# Recognition of Cmr5 by a Helical Minibinder

The target was Cmr5, a CRISPR type III-B/RAMP module-associated protein, and the binder was a 64-residue miniprotein. None of these binders was made or assayed, and all structures and outcomes were computed.

Target sequence: MLRSLEQERAKYAWECIQEVKEEGEELQKNYNSYVKKAPTLIQTNGLPNALAFYYNRRKREKAYELLYKHIADWNQVKRIRGDKEFLLWIVEDASSMDVFQVTGEVIALLNWMKRFAEAELKGEET

Starting binder sequence: MKKEEFLKILKEERDISKAIIYATIFVAENRLSEKQYNQVDEIQALHKEPIKASEVLDELVKTL

In silico complex, binder last:
């Protein structure tokens, strides 16, 4: 049975969150906080700047590395981008329309990831 | 990306947003110092203030 795009988005988001759930509580809390803020960061600063922010921090915090990886590995992003490294593709190849389309795919994915992260991951105390 | 290639790109690049992304990639690929990672953070925060971003980028280049 073929899945809708929304079902594929949710399935991938779930898998991403389950990967994070294998990590320690501090990483889970950090990823949960970062994914919650990600749509706003993208909307206010643009996708290229948001990705650069995560990329600069990925070797210092695994939570940022996982978030960048999950966004970059999303099939609807790779369908548009291809196999090139995401930031490099943005500066060398992407048209304005390409960035617009990819941004929409990323935000739609992040909305599912936020919902699953809130449900599944350790977070800040309520 | 090698230092000389990065410096050539920065001389030719007129778009500060692209320059910031190239600097991000260069620092990360070469696993430079914590100071240089922090300079990239500062430059990224200034993406809407191109003159100030360019000044901090120039300071980063001096450390290479």
């Amino acid at each position: 049975m073929l899945r809708s795009l929304e079902q594929e988005r949710a399935k991938y988001a779930w898998e991403c969150i389950q990967e994070v759930k294998e990590e320690g509580e501090e990483l889970q809390k950090n990823y949960n906080s970062y994914v919650k803020k990600a749509p706003t960061l993208i909307q206010t600063n643009g996708l290229p700047n948001a990705l650069a922010f995560y990329y600069n921090r990925r070797k210092r915090e695994k939570a940022y590395e996982l978030l960048y990886k999950h966004i970059a590995d999303w099939n609807q992003v790779k369908r548009i981008r291809g196999d090139k490294e995401f930031l490099l593709w943005i500066v060398e190849d992407a048209s304005s329309m390409d960035v617009f389309q990819v941004t929409g795919e990323v935000i739609a994915l992040l909305n599912w990831m936020k919902r699953f992260a809130e449900a599944e991951l350790k977070g800040e105390e309520t | 990306m090698k230092k000389e290639e990065f410096l050539k790109i920065l001389k030719e690049e007129r778009d500060i947003s692209k320059a910031i992304i190239y600097a991000t990639i260069f620092v990360a690929e070469n696993r430079l110092s914590e100071k240089q990672y922090n300079q990239v953070d500062e430059i990224q925060a200034l993406h809407k203030e191109p003159i100030k971003a360019s000044e901090v980028l120039d300071e980063l280049v001096k450390t290479l």

The starting design met the target mainly through its second and third helices. Helix 2 supplied a largely nonpolar face: Ile21 lay against target Pro48, Leu87 and Val91, Ile25 against target Leu87 and Leu88, and Thr24 and Ala28 against target Tyr55. Helix 3 was more polar, with Glu34 and Asp41 facing a basic patch formed by target Arg57 and Arg60. In the following loop, binder His47 reached target Asn45 and Asn49.

Each variant was compared with the parent sequence, meaning the best design up to that point.

## 1. Thr24Ile and His47Ser

The prediction made Thr24Ile with His47Ser a loser for binding. Binder Thr24 had nestled against target Ala52, Tyr55 and Asn56, while His47 had hydrogen-bonded to target Asn45 and Asn49. The variant could not be placed reliably on the target. Isoleucine may have crowded the first site, or serine fallen short of the second.

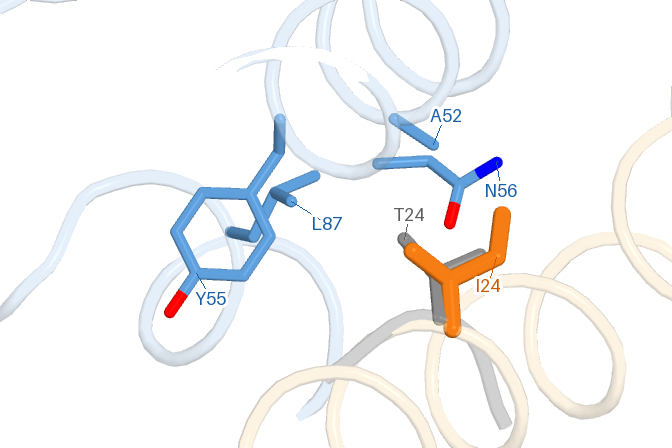
Thr24Ile beside target Ala52, Tyr55 and Asn56, with the old side chain gray, the new one orange and target residues blue. In every panel, a dashed line is a polar contact in that particular model; the text counts only contacts that most of the models share.

## 2. Glu34Val and Asp41Ser

The binder bearing Glu34Val and Asp41Ser was predicted to underperform the parent sequence by a wide margin. Both acids had formed salt bridges with target Arg60, and Asp41 had also engaged target Arg57 and Asn56. No dependable bound structure emerged. Removing negative charge opposite the arginines was the likely cause, although this variant could not apportion the loss.

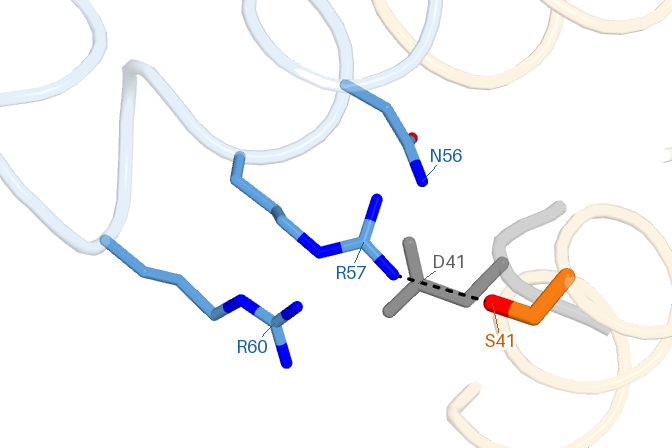
Asp41Ser with target Asn56, Arg57 and Arg60.

## 3. Gln44His and Thr63Ser

Once Gln44His and Thr63Ser were made, the binder was expected to grip the target more loosely than the parent sequence did. Binder Gln44 had rested on target Ala52 and hydrogen-bonded to its backbone, whereas Thr63, in helix 4, had no lasting contact. Suspicion therefore fell on the shorter, stiffer histidine, but the variant's placement was too uncertain to confirm it.

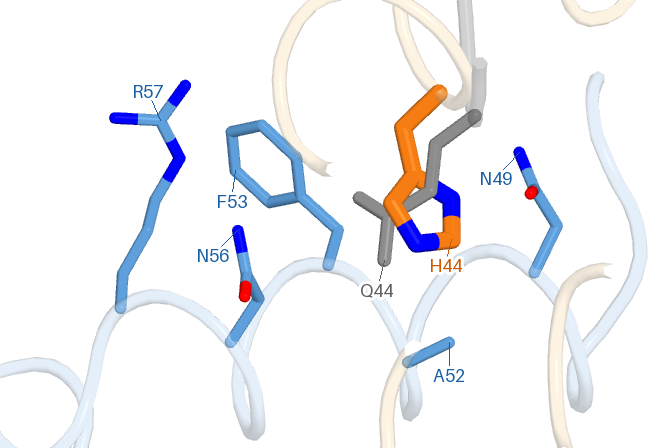
Gln44His with target Asn49, Ala52 and Phe53.

## 4. Tyr37Leu and Asp41Asn

In the Tyr37Leu and Asp41Asn mutant, predicted binding was greatly diminished. Binder Tyr37 had leaned on target Arg60 and bonded through its own backbone to target Asn56. Leucine lacks the aromatic ring, while asparagine keeps the shape of Asp41 but not its charge. Lost salt bridges were a plausible explanation, though there was no trustworthy complex to inspect.

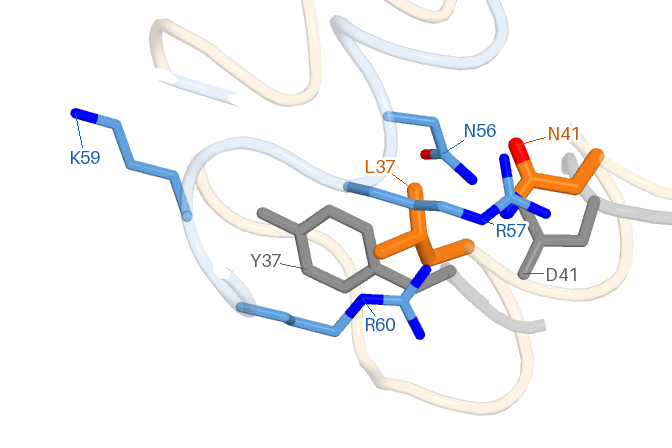
Asp41Asn and Tyr37Leu, laid onto the earlier design's pose, with target Asn56, Arg57, Lys59 and Arg60.

## 5. Asp41Gln

Asp41Gln alone counted as a heavy loser in predicted binding. The parent's carboxylate had paired with target Arg57 and Arg60 and hydrogen-bonded to target Asn56; with glutamine, no convincing binding mode was found. A longer, neutral amide can still form hydrogen bonds, so the site appeared to need the charge of aspartate, its short reach, or both.

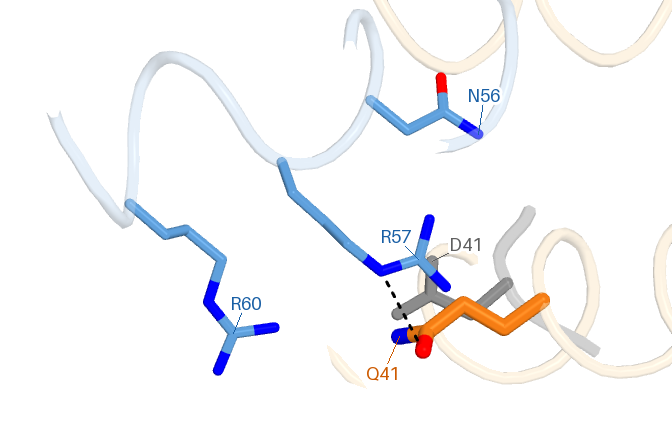
Asp41Gln with target Asn56, Arg57 and Arg60.

## 6. Thr24Ser and Glu29Asp

The binder bearing Thr24Ser and Glu29Asp fell below the parent sequence in predicted binding. Both mutations trimmed helix 2 side chains by a carbon, and the resulting interface was uncertain. Because binder Glu29 had no persistent partner, the likelier loss was the Thr24 methyl group, which may have filled space beside target Ala52, Tyr55 and Asn56.

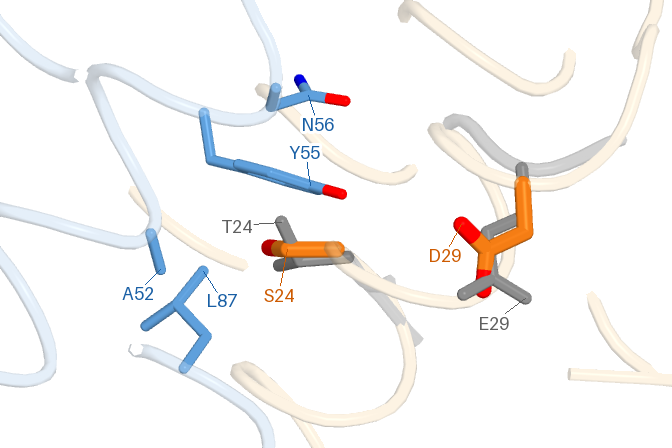
Thr24Ser and Glu29Asp with target Ala52, Tyr55, Asn56 and Leu87.

## 7. Tyr22Arg and Arg31His

With Tyr22Arg and Arg31His in place, the binder was predicted to hold the target more tightly than the parent sequence did. Binder Arg22 kept tyrosine's contact with target Val91 and added a hydrogen bond to its backbone. In the binder's loop, Arg31 had put a positive charge near target Lys59; the mostly neutral histidine instead touched that lysine and hydrogen-bonded to it. Either the new bonds or the relief of repulsion could have helped, and both mutations were carried forward.

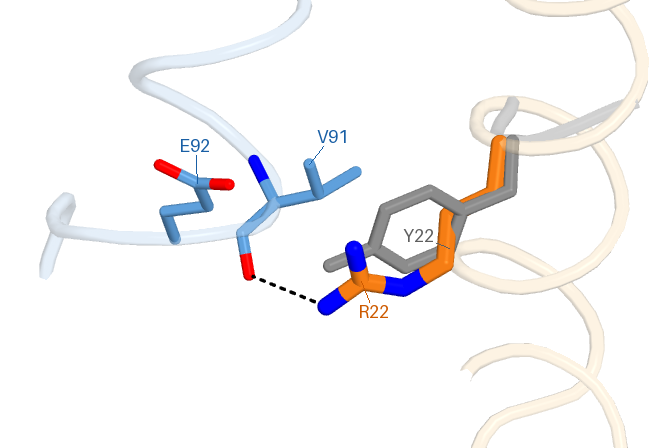
Tyr22Arg with target Val91 and Glu92.

## 8. Ala28Val and Gln44Arg

In the Ala28Val and Gln44Arg mutant, computed binding was enhanced. The larger Val28 retained alanine's contact with target Tyr55 and also reached target Lys59. Arg44 gave up glutamine's bond to the target Ala52 backbone, but hydrogen-bonded to target Asn49 through both backbone and side chain, and lay along target Asn49, Ala52 and Phe53.

Elsewhere, binder Glu29 gained a hydrogen bond to target Tyr55 and a salt bridge to target Arg58. Binder Val40 and Asp41 lost their hold on target Asn56, and Asp41 its bridge to target Arg60. The gains apparently outweighed these losses and the closeness of Arg44 to the like charge of target Arg57. Both mutations were kept.

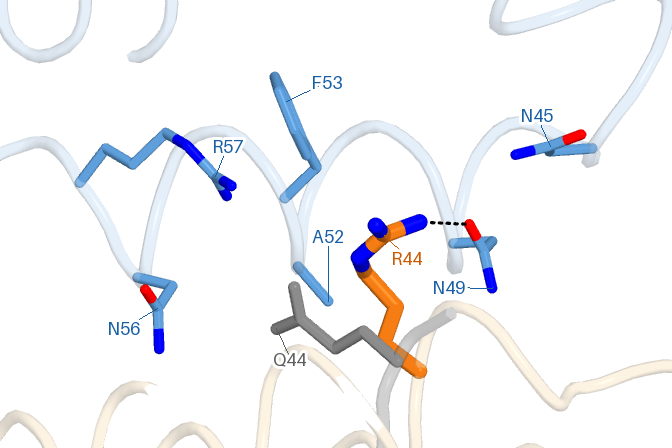
Gln44Arg with target Asn49, Ala52, Phe53 and Arg57.

## 9. Ile43Ala

Ile43Ala was a winner for predicted binding, by a large margin. Neither isoleucine nor alanine at this helix 3 position made sustained contact with the target, so the contacts did not explain the gain. Alanine favors helices more than β-branched isoleucine does and might have steadied the segment carrying binder Asp41 and Arg44, but this was conjecture. The mutation joined the parent sequence.

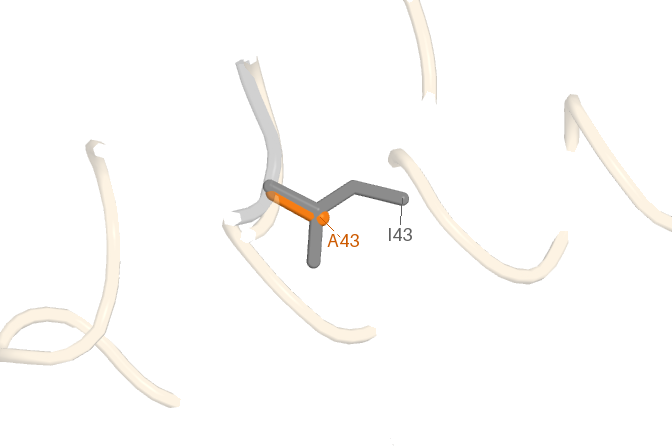
Ile43Ala, with no target residue close enough to be drawn.

## 10. Arg44Asn

The binder bearing Arg44Asn was predicted to perform like the parent sequence. Asparagine hydrogen-bonded to the backbone and side chain of target Asn49 but no longer covered target Ala52 or Phe53, and binder Thr24 also left Ala52. In exchange, the like charge near target Arg57 disappeared, and binder Ser17, Glu29 and Lys48 gained polar contacts with target Asn49, Lys59 and Thr44, respectively. These effects seemed to cancel, and Arg44 stayed.

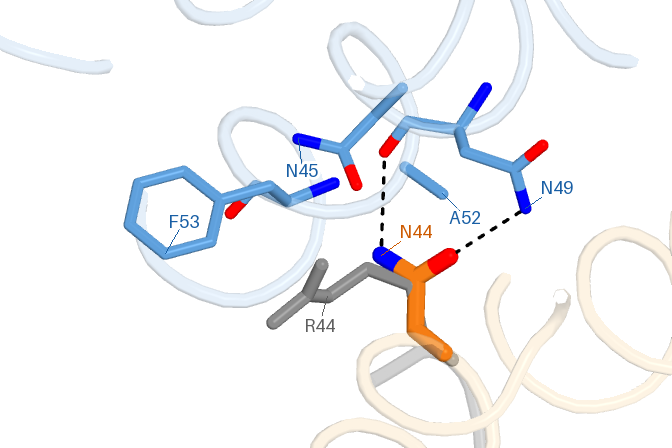
Arg44Asn with target Asn45, Asn49, Ala52 and Phe53.

## 11. Ile21Met and Asp41Gln

Once Ile21Met and Asp41Gln were introduced, the expected grip was far looser than that of the parent sequence. Flexible methionine replaced a branched residue seated on target Pro48, Leu87 and Val91, and glutamine could not keep the salt bridge to target Arg57. No reliable complex resulted. Since Asp41Gln had been very damaging alone in the starting design, little could be concluded about methionine.

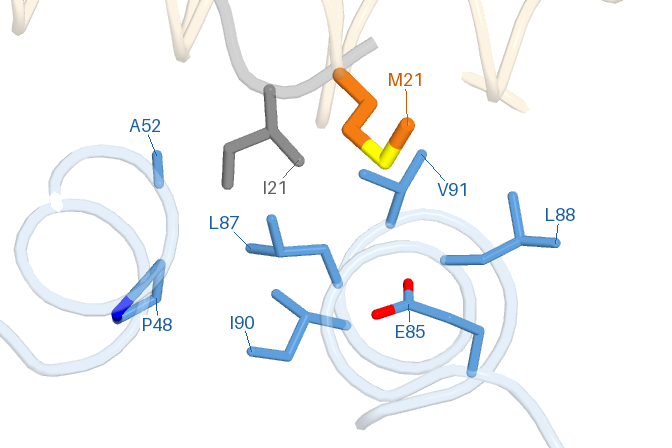
Ile21Met with target Pro48, Leu87 and Val91.

## 12. Ile21Tyr and Val40Lys

In the Ile21Tyr and Val40Lys mutant, modelled binding was sharply diminished. Tyrosine may have been too bulky for the nonpolar patch around target Pro48, Leu87 and Val91. Binder Val40 had only grazed target Asn56, but lysine there would add positive charge near a basic surface. Without a credible bound structure, neither explanation could be preferred.

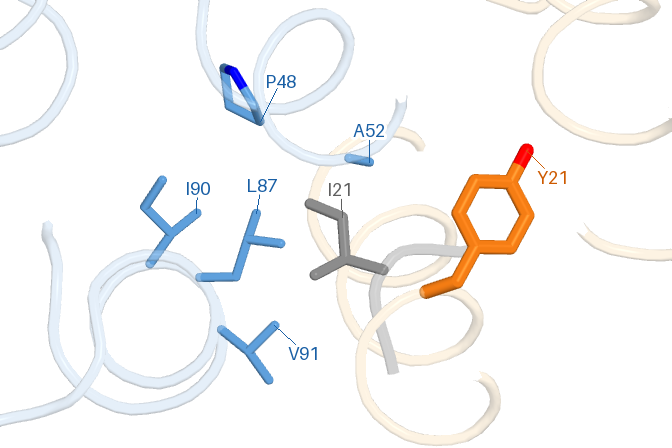
Ile21Tyr with target Pro48, Leu87, Ile90 and Val91.

## 13. Tyr37Lys and Arg44His

The prediction marked Tyr37Lys with Arg44His as a severe loser for binding. Binder Lys37 kept the backbone hydrogen bond to target Asn56 but lost tyrosine's packing there. His44 still engaged target Asn49 and Ala52, yet lacked arginine's backbone bond and its reach to target Phe53. Binder Ile25 also parted from target Leu88. Renewed contacts from binder Thr24 and Asp41 to target Asn56, and from Glu34 to target Arg60, apparently could not make up for these losses.

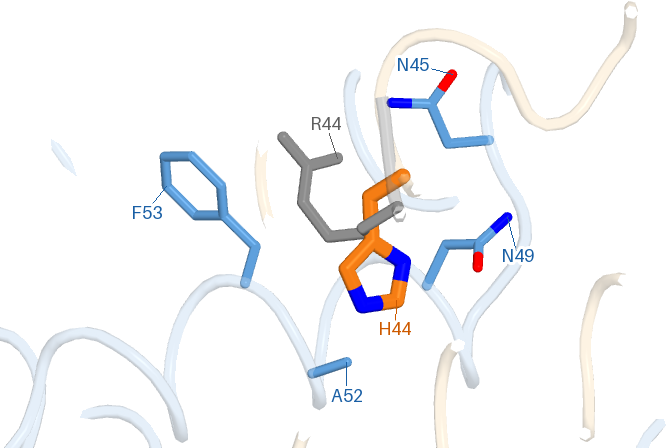
Arg44His with target Asn45, Asn49, Ala52 and Phe53.

## 14. Tyr37Met

The binder bearing Tyr37Met roughly matched the parent sequence in predicted binding. Methionine preserved the backbone hydrogen bond to target Asn56, while side-chain packing shifted from that residue to target Arg60. An aromatic ring thus seemed unnecessary if another sizeable side chain could rest on the target. The parent sequence retained Tyr37.

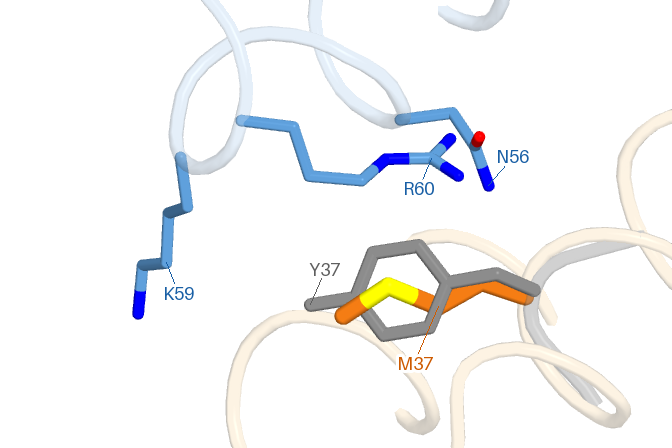
Tyr37Met with target Asn56, Lys59 and Arg60.

## 15. Asp41Met

Once Asp41Met was made, the binder was expected to hold the target far more loosely than the parent sequence did. A nonpolar side chain replaced the partner of target Arg57, and the binder no longer had a well-defined position. Although Asp41 had shed its other contacts, the remaining salt bridge appeared to be central.

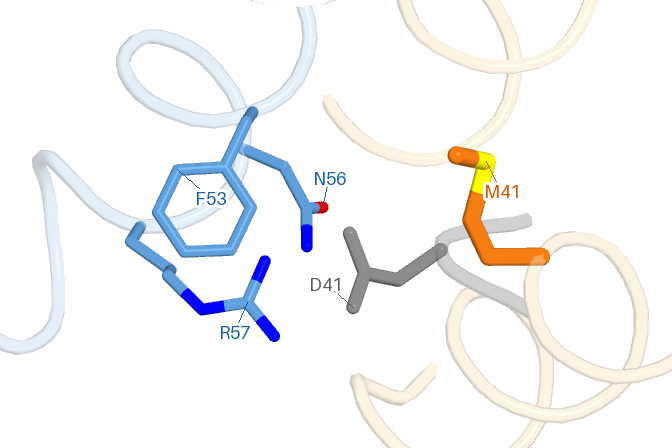
Asp41Met with target Phe53, Asn56 and Arg57.

## 16. Tyr37Lys and Arg44Asn

In the Tyr37Lys and Arg44Asn mutant, predicted binding was diminished. Binder Lys37 and Asn44 hydrogen-bonded to target Asn56 and Asn49, respectively, but neither packed against the target. Binder Ser17, Thr24 and Glu34 gained contacts with target Asn49, Asn56 and Arg60, in that order. Because Arg44Asn alone had been neutral, lysine was the probable liability, perhaps through lost packing and its charge near target Lys59 and Arg60.

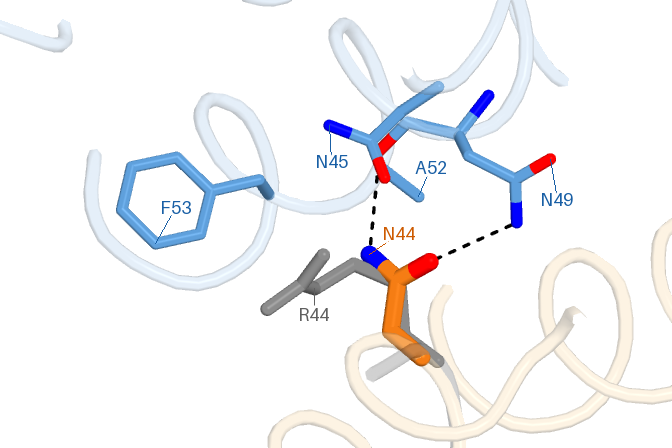
Arg44Asn beside target Asn45, Asn49, Ala52 and Phe53.

## 17. Arg22Gln and His47Gln

Arg22Gln with His47Gln ranked as a major loser in computed binding. Binder Arg22 had lain on target Val91 and bonded to its backbone, while the His47 ring had rested on target Asn45 and Asn49. Glutamine offers neither arginine's reach nor histidine's ring, so either site could have suffered. The variant's own contacts could not be established.

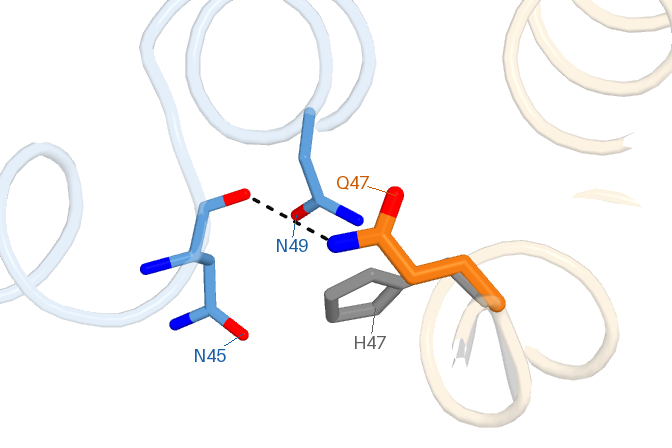
His47Gln with target Asn45 and Asn49.

## 18. Val28Ile and Arg44Glu

The binder bearing Val28Ile and Arg44Glu was predicted to fall far short of the parent sequence. Isoleucine may have overfilled valine's place among target Tyr55, Asn56 and Lys59. Glutamate might have been attracted to target Arg57, but its side chain could not donate a hydrogen bond to target Asn49 and may have sat poorly on target Ala52 and Phe53. With the bound arrangement unresolved, the cause remained open.

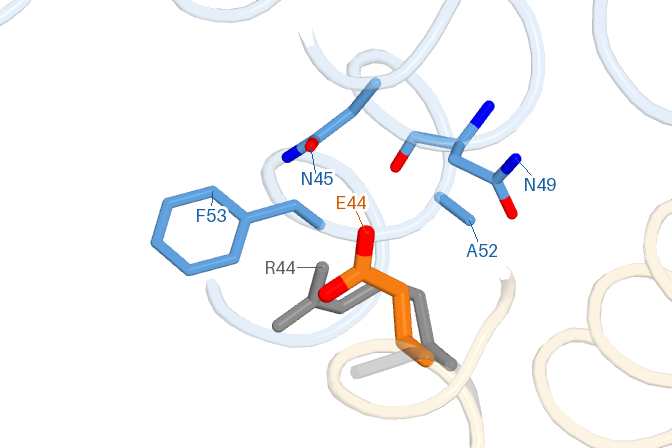
Arg44Glu with target Asn45, Asn49, Ala52 and Phe53.

## The final design and what the target asks of a binder

The best design was variant 9, which carried Tyr22Arg, Ala28Val, Arg31His, Ile43Ala and Gln44Arg. Its interface was modelled with confidence, and its predicted binding was far better than that of the starting design.

Final binder sequence: MKKEEFLKILKEERDISKAIIRATIFVVENHLSEKQYNQVDEARALHKEPIKASEVLDELVKTL

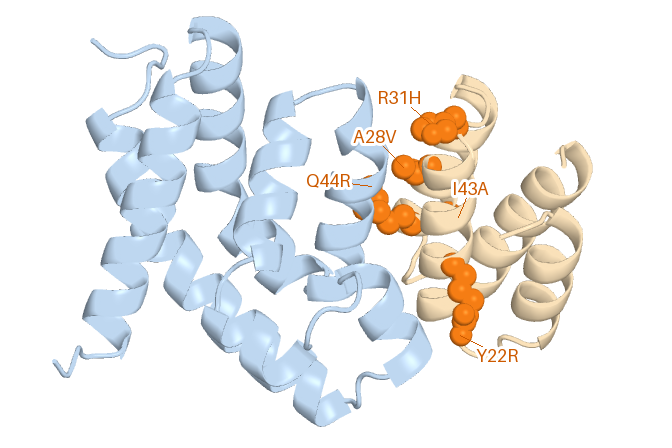
The whole final complex, with the target pale blue, the binder pale orange and side chains that differ from the start as orange spheres.

On binder helix 2, the predictions favored compact, branched side chains: Ile21 and Ile25 on the nonpolar patch around target Leu87, and Thr24 and Val28 beside target Tyr55. Around them, they favored Arg22 at the backbone of target Val91, His31 beside target Lys59, and His47 on target Asn45 and Asn49. These preferences rested on contacts and paired mutations, and Ile25 was never varied.

The firmest evidence concerned binder helix 3, where the predictions favored a short acid, Asp41, opposite target Arg57, and alanine at the noncontacting position 43. Position 37 accepted tyrosine or methionine, and position 44 accepted arginine or asparagine hydrogen-bonded to target Asn49. The predictions argued most strongly against replacing Asp41, then against lysine at 37, and more tentatively against histidine or glutamate at 44, tyrosine at 21 and lysine at 40.